Side-chain swaps in a nanobody against an archaeal cold-shock domain

The target is a cold-shock domain (CSD) protein from Candidatus Bathyarchaeota, possibly represented here by just one of its domains.

Target sequence: MEVRGPLKGTVKRWLTGRGYGFIEPDEGEKEVFVHHSEIGGLYELKEGQRVEFEVQSTYRGPRAVNVKLEE

Starting nanobody (VHH) sequence: QVQLQESGGGLVQAGGSLRLSCAASGNVSSILETGWYRQAPGKERELVASITFDGITNYADSVKGRFTISRDNAKNTVYLQMNSLKPEDTAVYYCAAVTFGSASISLEGPEYYKYWGQGTQVTVSS

Predicted starting complex, target first:
Amino acid sequence: MEVRGPLKGTVKRWLTGRGYGFIEPDEGEKEVFVHHSEIGGLYELKEGQRVEFEVQSTYRGPRAVNVKLEE
Amino acid sequence: QVQLQESGGGLVQAGGSLRLSCAASGNVSSILETGWYRQAPGKERELVASITFDGITNYADSVKGRFTISRDNAKNTVYLQMNSLKPEDTAVYYCAAVTFGSASISLEGPEYYKYWGQGTQVTVSS
């Protein structure tokens, strides 16, 4: 339930066809899991894209939510 | 900490069917994706099929329409139904998994999967 952000980062990987990827935050050490349900109308992300996002704690670990392309 | 055990391999005639099972134990709720890889003698391991924690499946082109990956959450088991088998499907089949914690590592190909079973032999005779 607790959400941290907004944060900025770079898409490190997007696993095409699997519906998820990982964001490398500008600050912090760990890449953050992102599920396709959190990228709105983007459908998929691409490696190297700059994004803004929030981090939500879950029972499976932290995940990126409300992901948008950085303007 | 996930353990994987394959079963269901064996000898089958071309055109036949087999179902492989991959039973998971340990911290199974942490599994992000489970995949089946195969390796024929002298060849690199190749992804056959994968299924994500939320049910998204992917298949190698060589098996599309013939193989189906599925999951039974009550048994923590992933299946690979293999129909219309060909001699070219002969290989050791490996179950592999990646967890949410391990998936943060920037690896590609089979190295993306941290946990592996011991493999089960599938032999398709002509």
């Amino acid at each position: 339930m607790e959400v941290r952000g907004p944060l900025k980062g770079t898409v490190k990987r997007w696993l095409t066809g699997r519906g998820y990827g990982f964001i490398e935050p500008d600050e912090g050490e760990k890449e953050v899991f992102v599920h396709h349900s959190e990228i709105g109308g983007l459908y998929e992300l691409k490696e190297g894209q700059r994004v803004e996002f929030e981090v939500q704690s879950t029972y499976r670990g932290p995940r990126a939510v409300n992901v948008k392309l950085e303007e | 900490q996930v353990q994987l055990q394959e079963s269901g391999g064996g000898l089958v005639q071309a055109g036949g069917s087999l179902r492989l099972s991959c039973a998971a134990s340990g911290n199974v709720s942490s599994i992000l994706e489970t995949g089946w890889y195969r390796q024929a003698p002298g060849k690199e391991r190749e992804l056959v099929a994968s299924i994500t924690f939320d049910g998204i499946t992917n298949y190698a082109d060589s098996v599309k329409g013939r193989f189906t990956i599925s999951r039974d959450n009550a048994k923590n088991t992933v299946y690979l139904q293999m129909n219309s088998l060909k001699p070219e499907d002969t290989a050791v089949y490996y179950c592999a998994a990646v967890t949410f914690g391990s998936a943060s590592i920037s690896l590609e190909g089979p190295e993306y999967y941290k946990y592996w079973g011991q493999g089960t032999q599938v032999t398709v005779s002509s």

The site lies mainly on the target's strands and adjoining loops. It combines the rings of Tyr20, Phe22, Phe33 and His35 with Leu15, the basic Lys12, Arg13, Arg18 and Arg60, and the acidic Glu31. Residues are numbered sequentially along each chain, not by an antibody scheme.

All structures and binding outcomes here are computer predictions, not measurements. Each mutant is made from and compared with the incumbent, the best design so far.

Mutant 1. With T52E, F100W and Y112Q, predicted binding is reduced. In the incumbent, binder Thr52 (CDR2) lies against target Arg18 and Tyr20, Phe100 (CDR3) against target Phe33 and Arg60, and Tyr112 (CDR3) against target Arg13, Leu15 and Tyr20. The mutant has no reliable pose, so its contacts are unknown, and any of the swaps could be responsible.

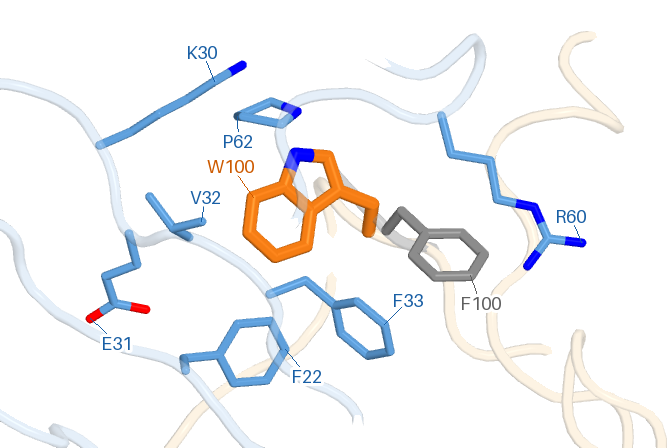
F100W near target Phe33 and Arg60, with the old side chain gray, the new one orange and target residues blue. In every panel, a dashed line is a polar contact in that particular model; the discussion ignores those that don't recur across predictions.

Mutant 2. The combination F53V, I56V and Y112T is predicted to bind worse, and its placement is uncertain. In CDR2, binder Phe53 meets target Phe33 and His35, while Ile56 meets target Arg18. All three replacements are smaller, so lost contact surface is a plausible cause.

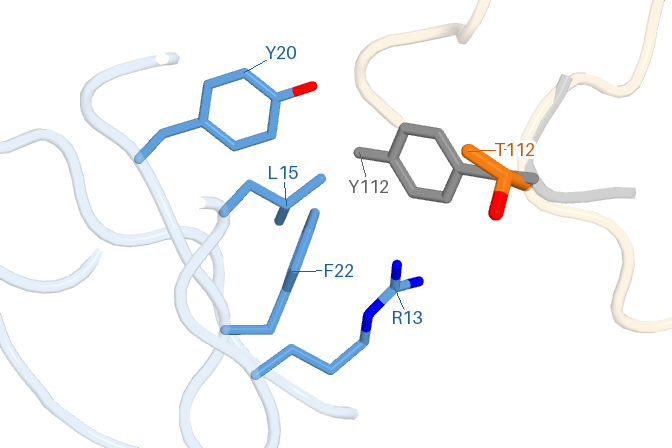
Y112T, overlaid on the earlier pose, with target Arg13, Leu15 and Tyr20.

Mutant 3. S50A leaves predicted binding essentially unchanged. Binder Ser50, in CDR2, only grazes target Arg18, and alanine makes no lasting contact, so the hydroxyl appears dispensable. The swap is not kept.

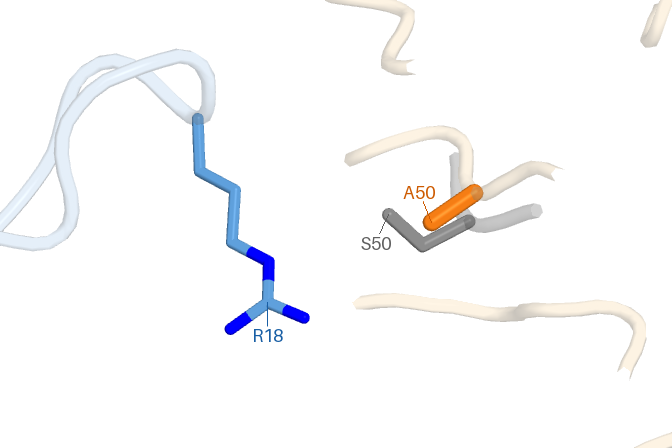
S50A beside target Arg18.

Mutant 4. L32M, D54N and S104V together reduce predicted binding, leaving no dependable pose. Binder Leu32 (CDR1) rests against target Tyr20 and Phe33, Asp54 (CDR2) hydrogen-bonds to target His35, and Ser104 (CDR3) brushes target Phe22 and Glu31. Flexible methionine may fit the rings less well, or neutral asparagine may be a poorer partner for histidine, but the effects cannot be separated.

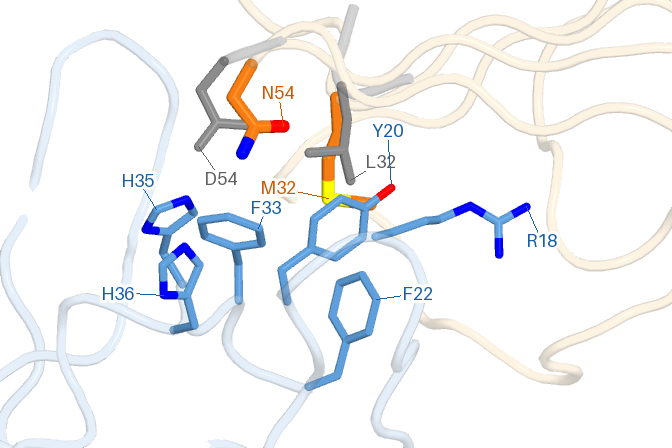
L32M and D54N near target Tyr20, Phe33 and His35.

Mutant 5. Predicted binding is reduced by S29E, F100Q and Y112V, and the complex is poorly defined. Binder Ser29, in CDR1, sits at the edge of target Arg60, where glutamate might form a salt bridge. Any such benefit may be outweighed by removing the binder's rings at 100 and 112.

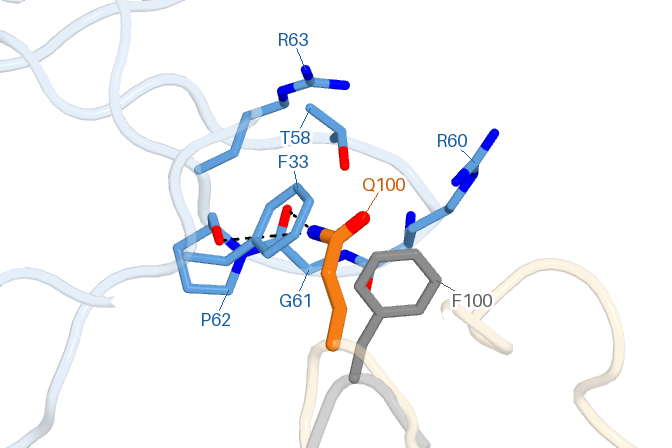
F100Q near target Phe33 and Arg60.

Mutant 6. The pair F100V and S106G is predicted to bind worse, with no trustworthy pose. Valine is hydrophobic but lacks the reach and flat face that binder Phe100 offers target Phe33 and Arg60. Binder Ser106 hardly meets target Arg13, though glycine there could also loosen CDR3.

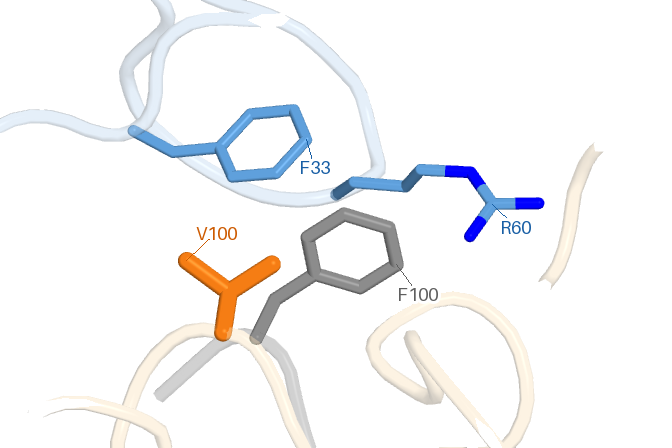
F100V with target Phe33 and Arg60.

Mutant 7. L32I, D54Y and F100W give reduced predicted binding and no settled placement. Isoleucine shifts the branch point of the side chain facing target Tyr20 and Phe33, tyrosine replaces the carboxylate bonded to target His35, and tryptophan enlarges the ring beside target Arg60. Crowding is possible, but no swap is isolated.

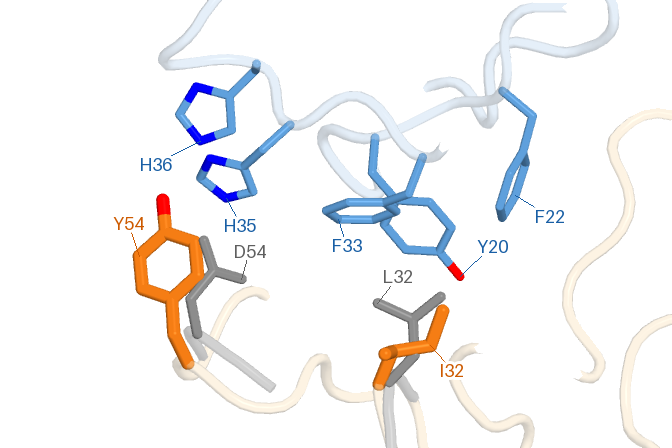
D54Y and L32I, overlaid on the earlier pose, near target Tyr20, Phe33 and His35.

Mutant 8. With E33K and S104D, the nanobody is predicted to bind worse and cannot be placed reliably. Binder Glu33, in CDR1, forms a salt bridge with target Arg18 and a hydrogen bond with target Tyr20. Lysine brings a positive charge toward that arginine, and Asp104 a negative one toward target Glu31, so either could repel.

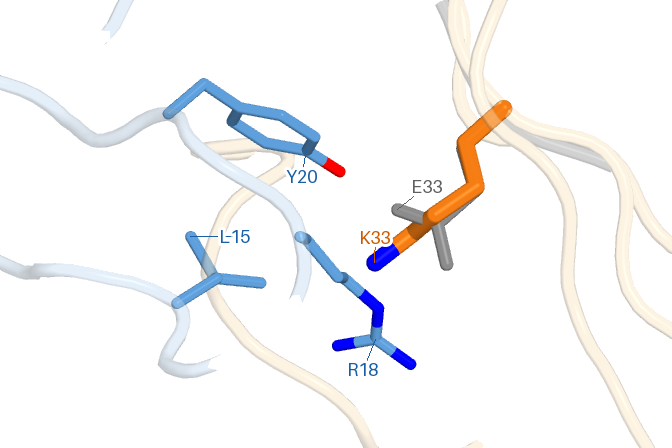
E33K, overlaid on the earlier pose, with target Arg18 and Tyr20.

Mutant 9. Y112L alone reduces predicted binding, and the pose becomes uncertain. Binder Tyr112 both covers target Arg13, Leu15 and Tyr20 and hydrogen-bonds to Tyr20. Leucine has neither ring nor hydroxyl, which suggests that hydrophobicity is not enough here, in keeping with the earlier mutants at this position.

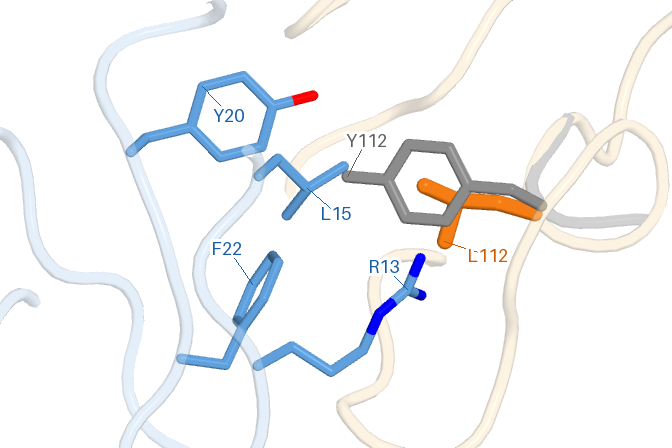
Y112L, overlaid on the earlier pose, with target Arg13, Leu15 and Tyr20.

Mutant 10. The single swap F100Y is predicted to bind worse, without a well-defined pose. It adds only a hydroxyl to the ring lying against target Phe33 and Arg60. Given the mutants carrying tryptophan, glutamine and valine, this spot seems to suit the size and nonpolar edge of phenylalanine specifically.

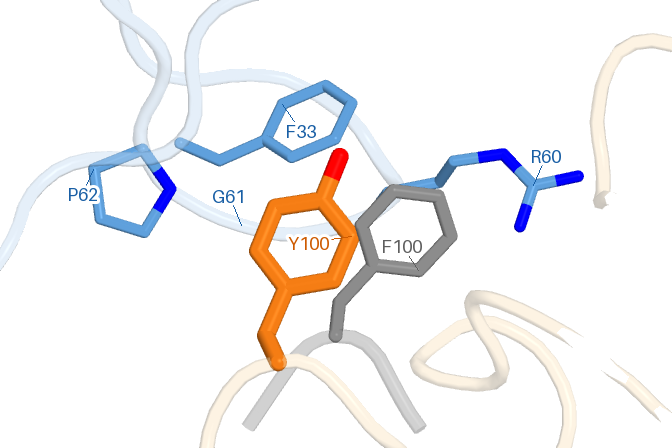
F100Y near target Phe33 and Arg60.

Mutant 11. S50W and G101F improve predicted binding. Binder Trp50 lies against target Gly17 and Arg18, where serine made only glancing contact. In CDR3, Phe101 reaches target Gly61 and Pro62, whereas glycine had no steady partner. The added surface may outweigh the lost hydrogen bond from binder Asn58 to the Gly17 backbone, though neither swap can be credited alone. This mutant becomes the incumbent.

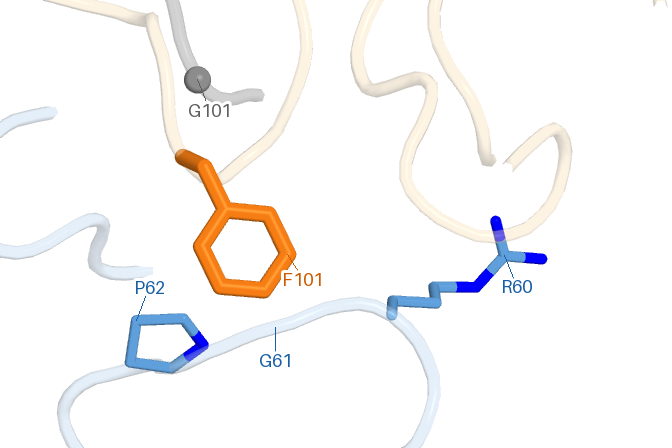
G101F beside target Arg60, Gly61 and Pro62.

Mutant 12. E33R greatly reduces predicted binding and leaves no credible pose. It removes the carboxylate that engages target Arg18 and Tyr20 and sets one arginine against another. Together with the lysine in mutant 8, this points to a need for negative charge at binder position 33.

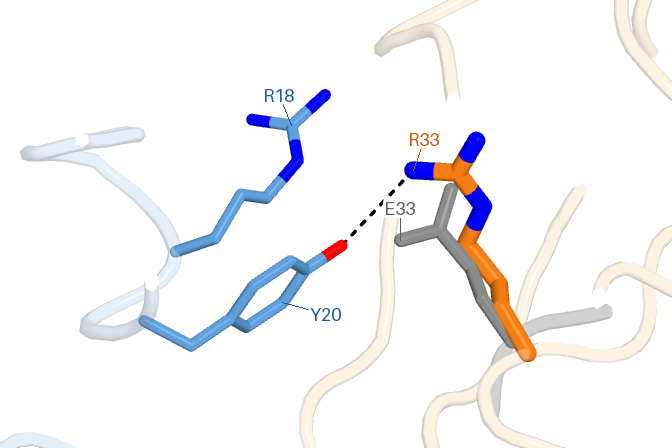
E33R with target Arg18 and Tyr20.

Mutant 13. The CDR3 pair I105V and Y113K is predicted to bind far worse, and its placement is unresolved. Binder Ile105 contacts target Lys12, Arg13 and Phe22, and its backbone hydrogen-bonds to target Glu31. Valine shortens it but keeps the branch next to the backbone. Binder Tyr113 just skims target Arg18, which lysine could repel. Either swap may be the cause.

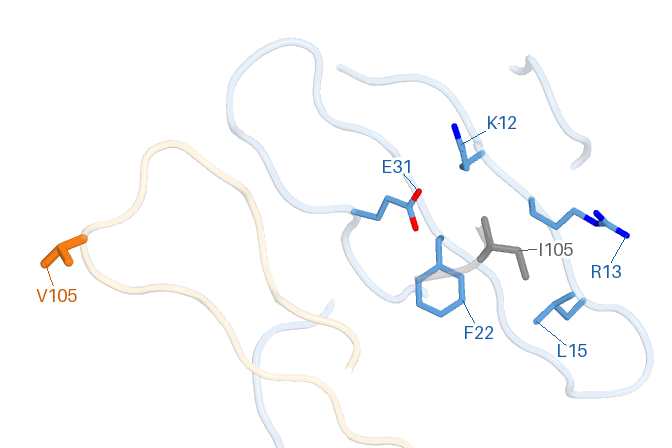
I105V, overlaid on the earlier pose, with target Lys12, Arg13, Phe22 and Glu31.

Mutant 14. With I105A, predicted binding is greatly improved. Alanine retains the contacts with target Lys12, Arg13 and Phe22 and the backbone hydrogen bond to Glu31. The backbones of binder Ala105 and Leu107 also gain hydrogen bonds to target Arg13, in the latter case restoring one seen at the start. A small, unbranched side chain probably lets CDR3 settle closer to the target strand. This is the new incumbent.

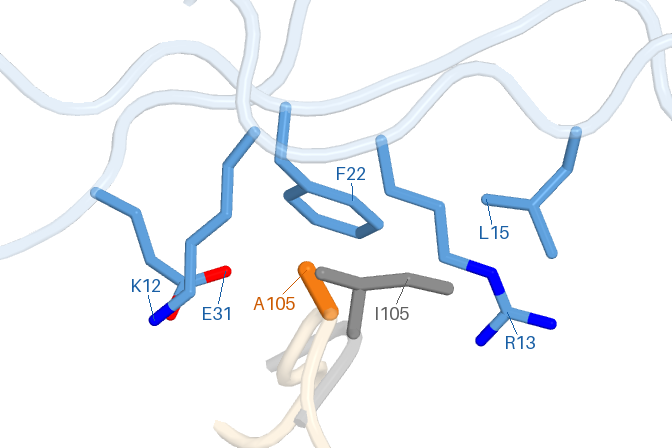
I105A among target Lys12, Arg13, Phe22 and Glu31.

Mutant 15. S30D, W50S and A105Q reduce predicted binding. Binder Gln105 adds a side-chain hydrogen bond to target Glu31 but loses touch with Arg13, consistent with a preference for a small residue. Ser50 only brushes target Arg18, and Asp30 (CDR1) gives up serine's faint contact with target Arg60. Binder Asn58 regains its bond to target Gly17, while Ser29 leaves target Tyr59 and Phe101 leaves target Gly61 and Pro62. The loss cannot be assigned to one swap.

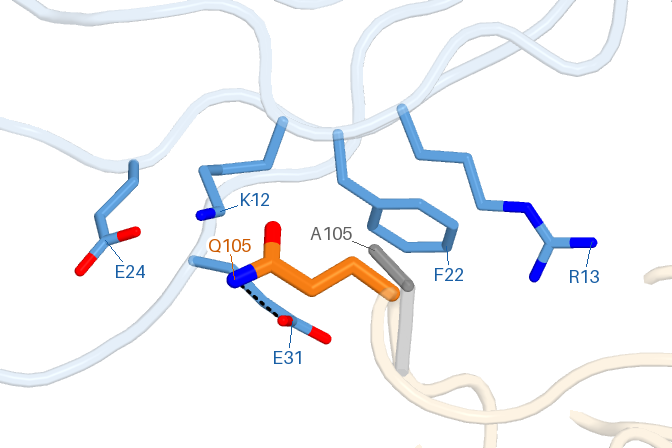
A105Q near target Lys12, Arg13, Phe22 and Glu31.

Mutant 16. The combination W50A, N58V and S102T is predicted to bind better and is kept. Binder Val58, in CDR2, rests against target Arg18, where asparagine no longer had a steady contact. It may take over from Trp50, since Ala50 scarcely reaches that arginine. Thr102 in CDR3, like the serine before it, has no steady partner. Binder Tyr112 regains contact with target Leu15, while Ser29 and Phe101 lose the same contacts as in mutant 15. These shifts do not fully explain the gain.

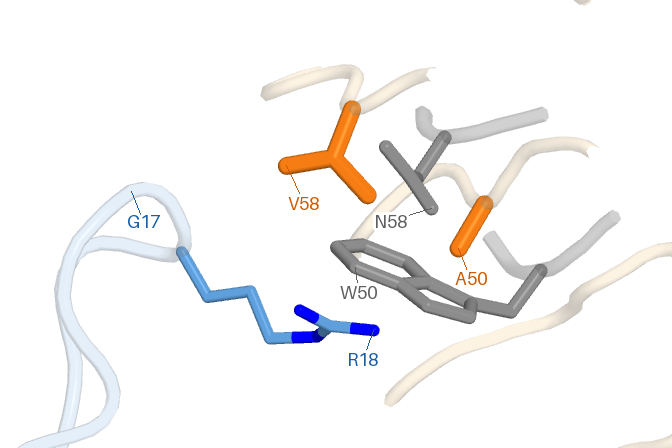
W50A and N58V near target Gly17 and Arg18.

Mutant 16 is the best design overall. It differs from the start by S50A, N58V, G101F, S102T and I105A, and is predicted to bind far better, with a confidently modelled interface.

Final sequence: QVQLQESGGGLVQAGGSLRLSCAASGNVSSILETGWYRQAPGKERELVAAITFDGITVYADSVKGRFTISRDNAKNTVYLQMNSLKPEDTAVYYCAAVTFFTASASLEGPEYYKYWGQGTQVTVSS

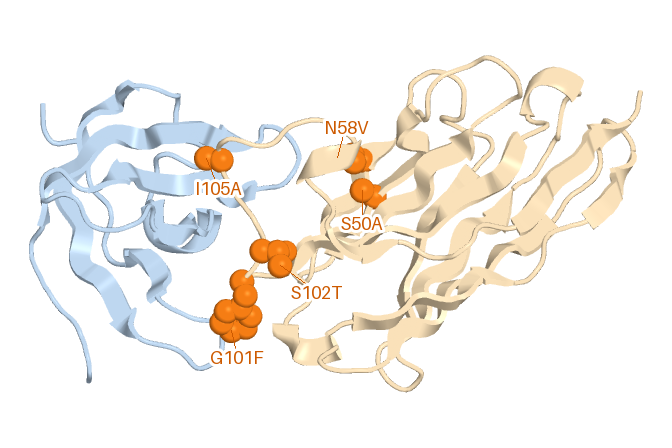
The final complex, with the target pale blue, the binder pale orange and side chains that differ from the start as orange spheres.

The predictions favor a binder that covers the target's exposed rings with closely fitting side chains: Phe100 against target Phe33 and Arg60, and Tyr112 against target Leu15 and Tyr20, with a hydrogen bond to the latter. They favor the acidic Glu33 opposite target Arg18, and a small alanine at 105, where the CDR3 backbone bonds to target Glu31 and, through Leu107, to Arg13.

Other binder residues support this core, though their individual value is untested. Leu32 meets target Tyr20 and Phe33, Phe53 and Asp54 meet His35, and Phe101 ends up against Arg60. Thr52, Ile56 and Val58 surround target Arg18, to which Tyr113 hydrogen-bonds. Position 50 need not be large.

The predictions argue most clearly against positive charge at 33, an added hydroxyl at 100, an aliphatic replacement for Tyr112 and the bulk of isoleucine at 105.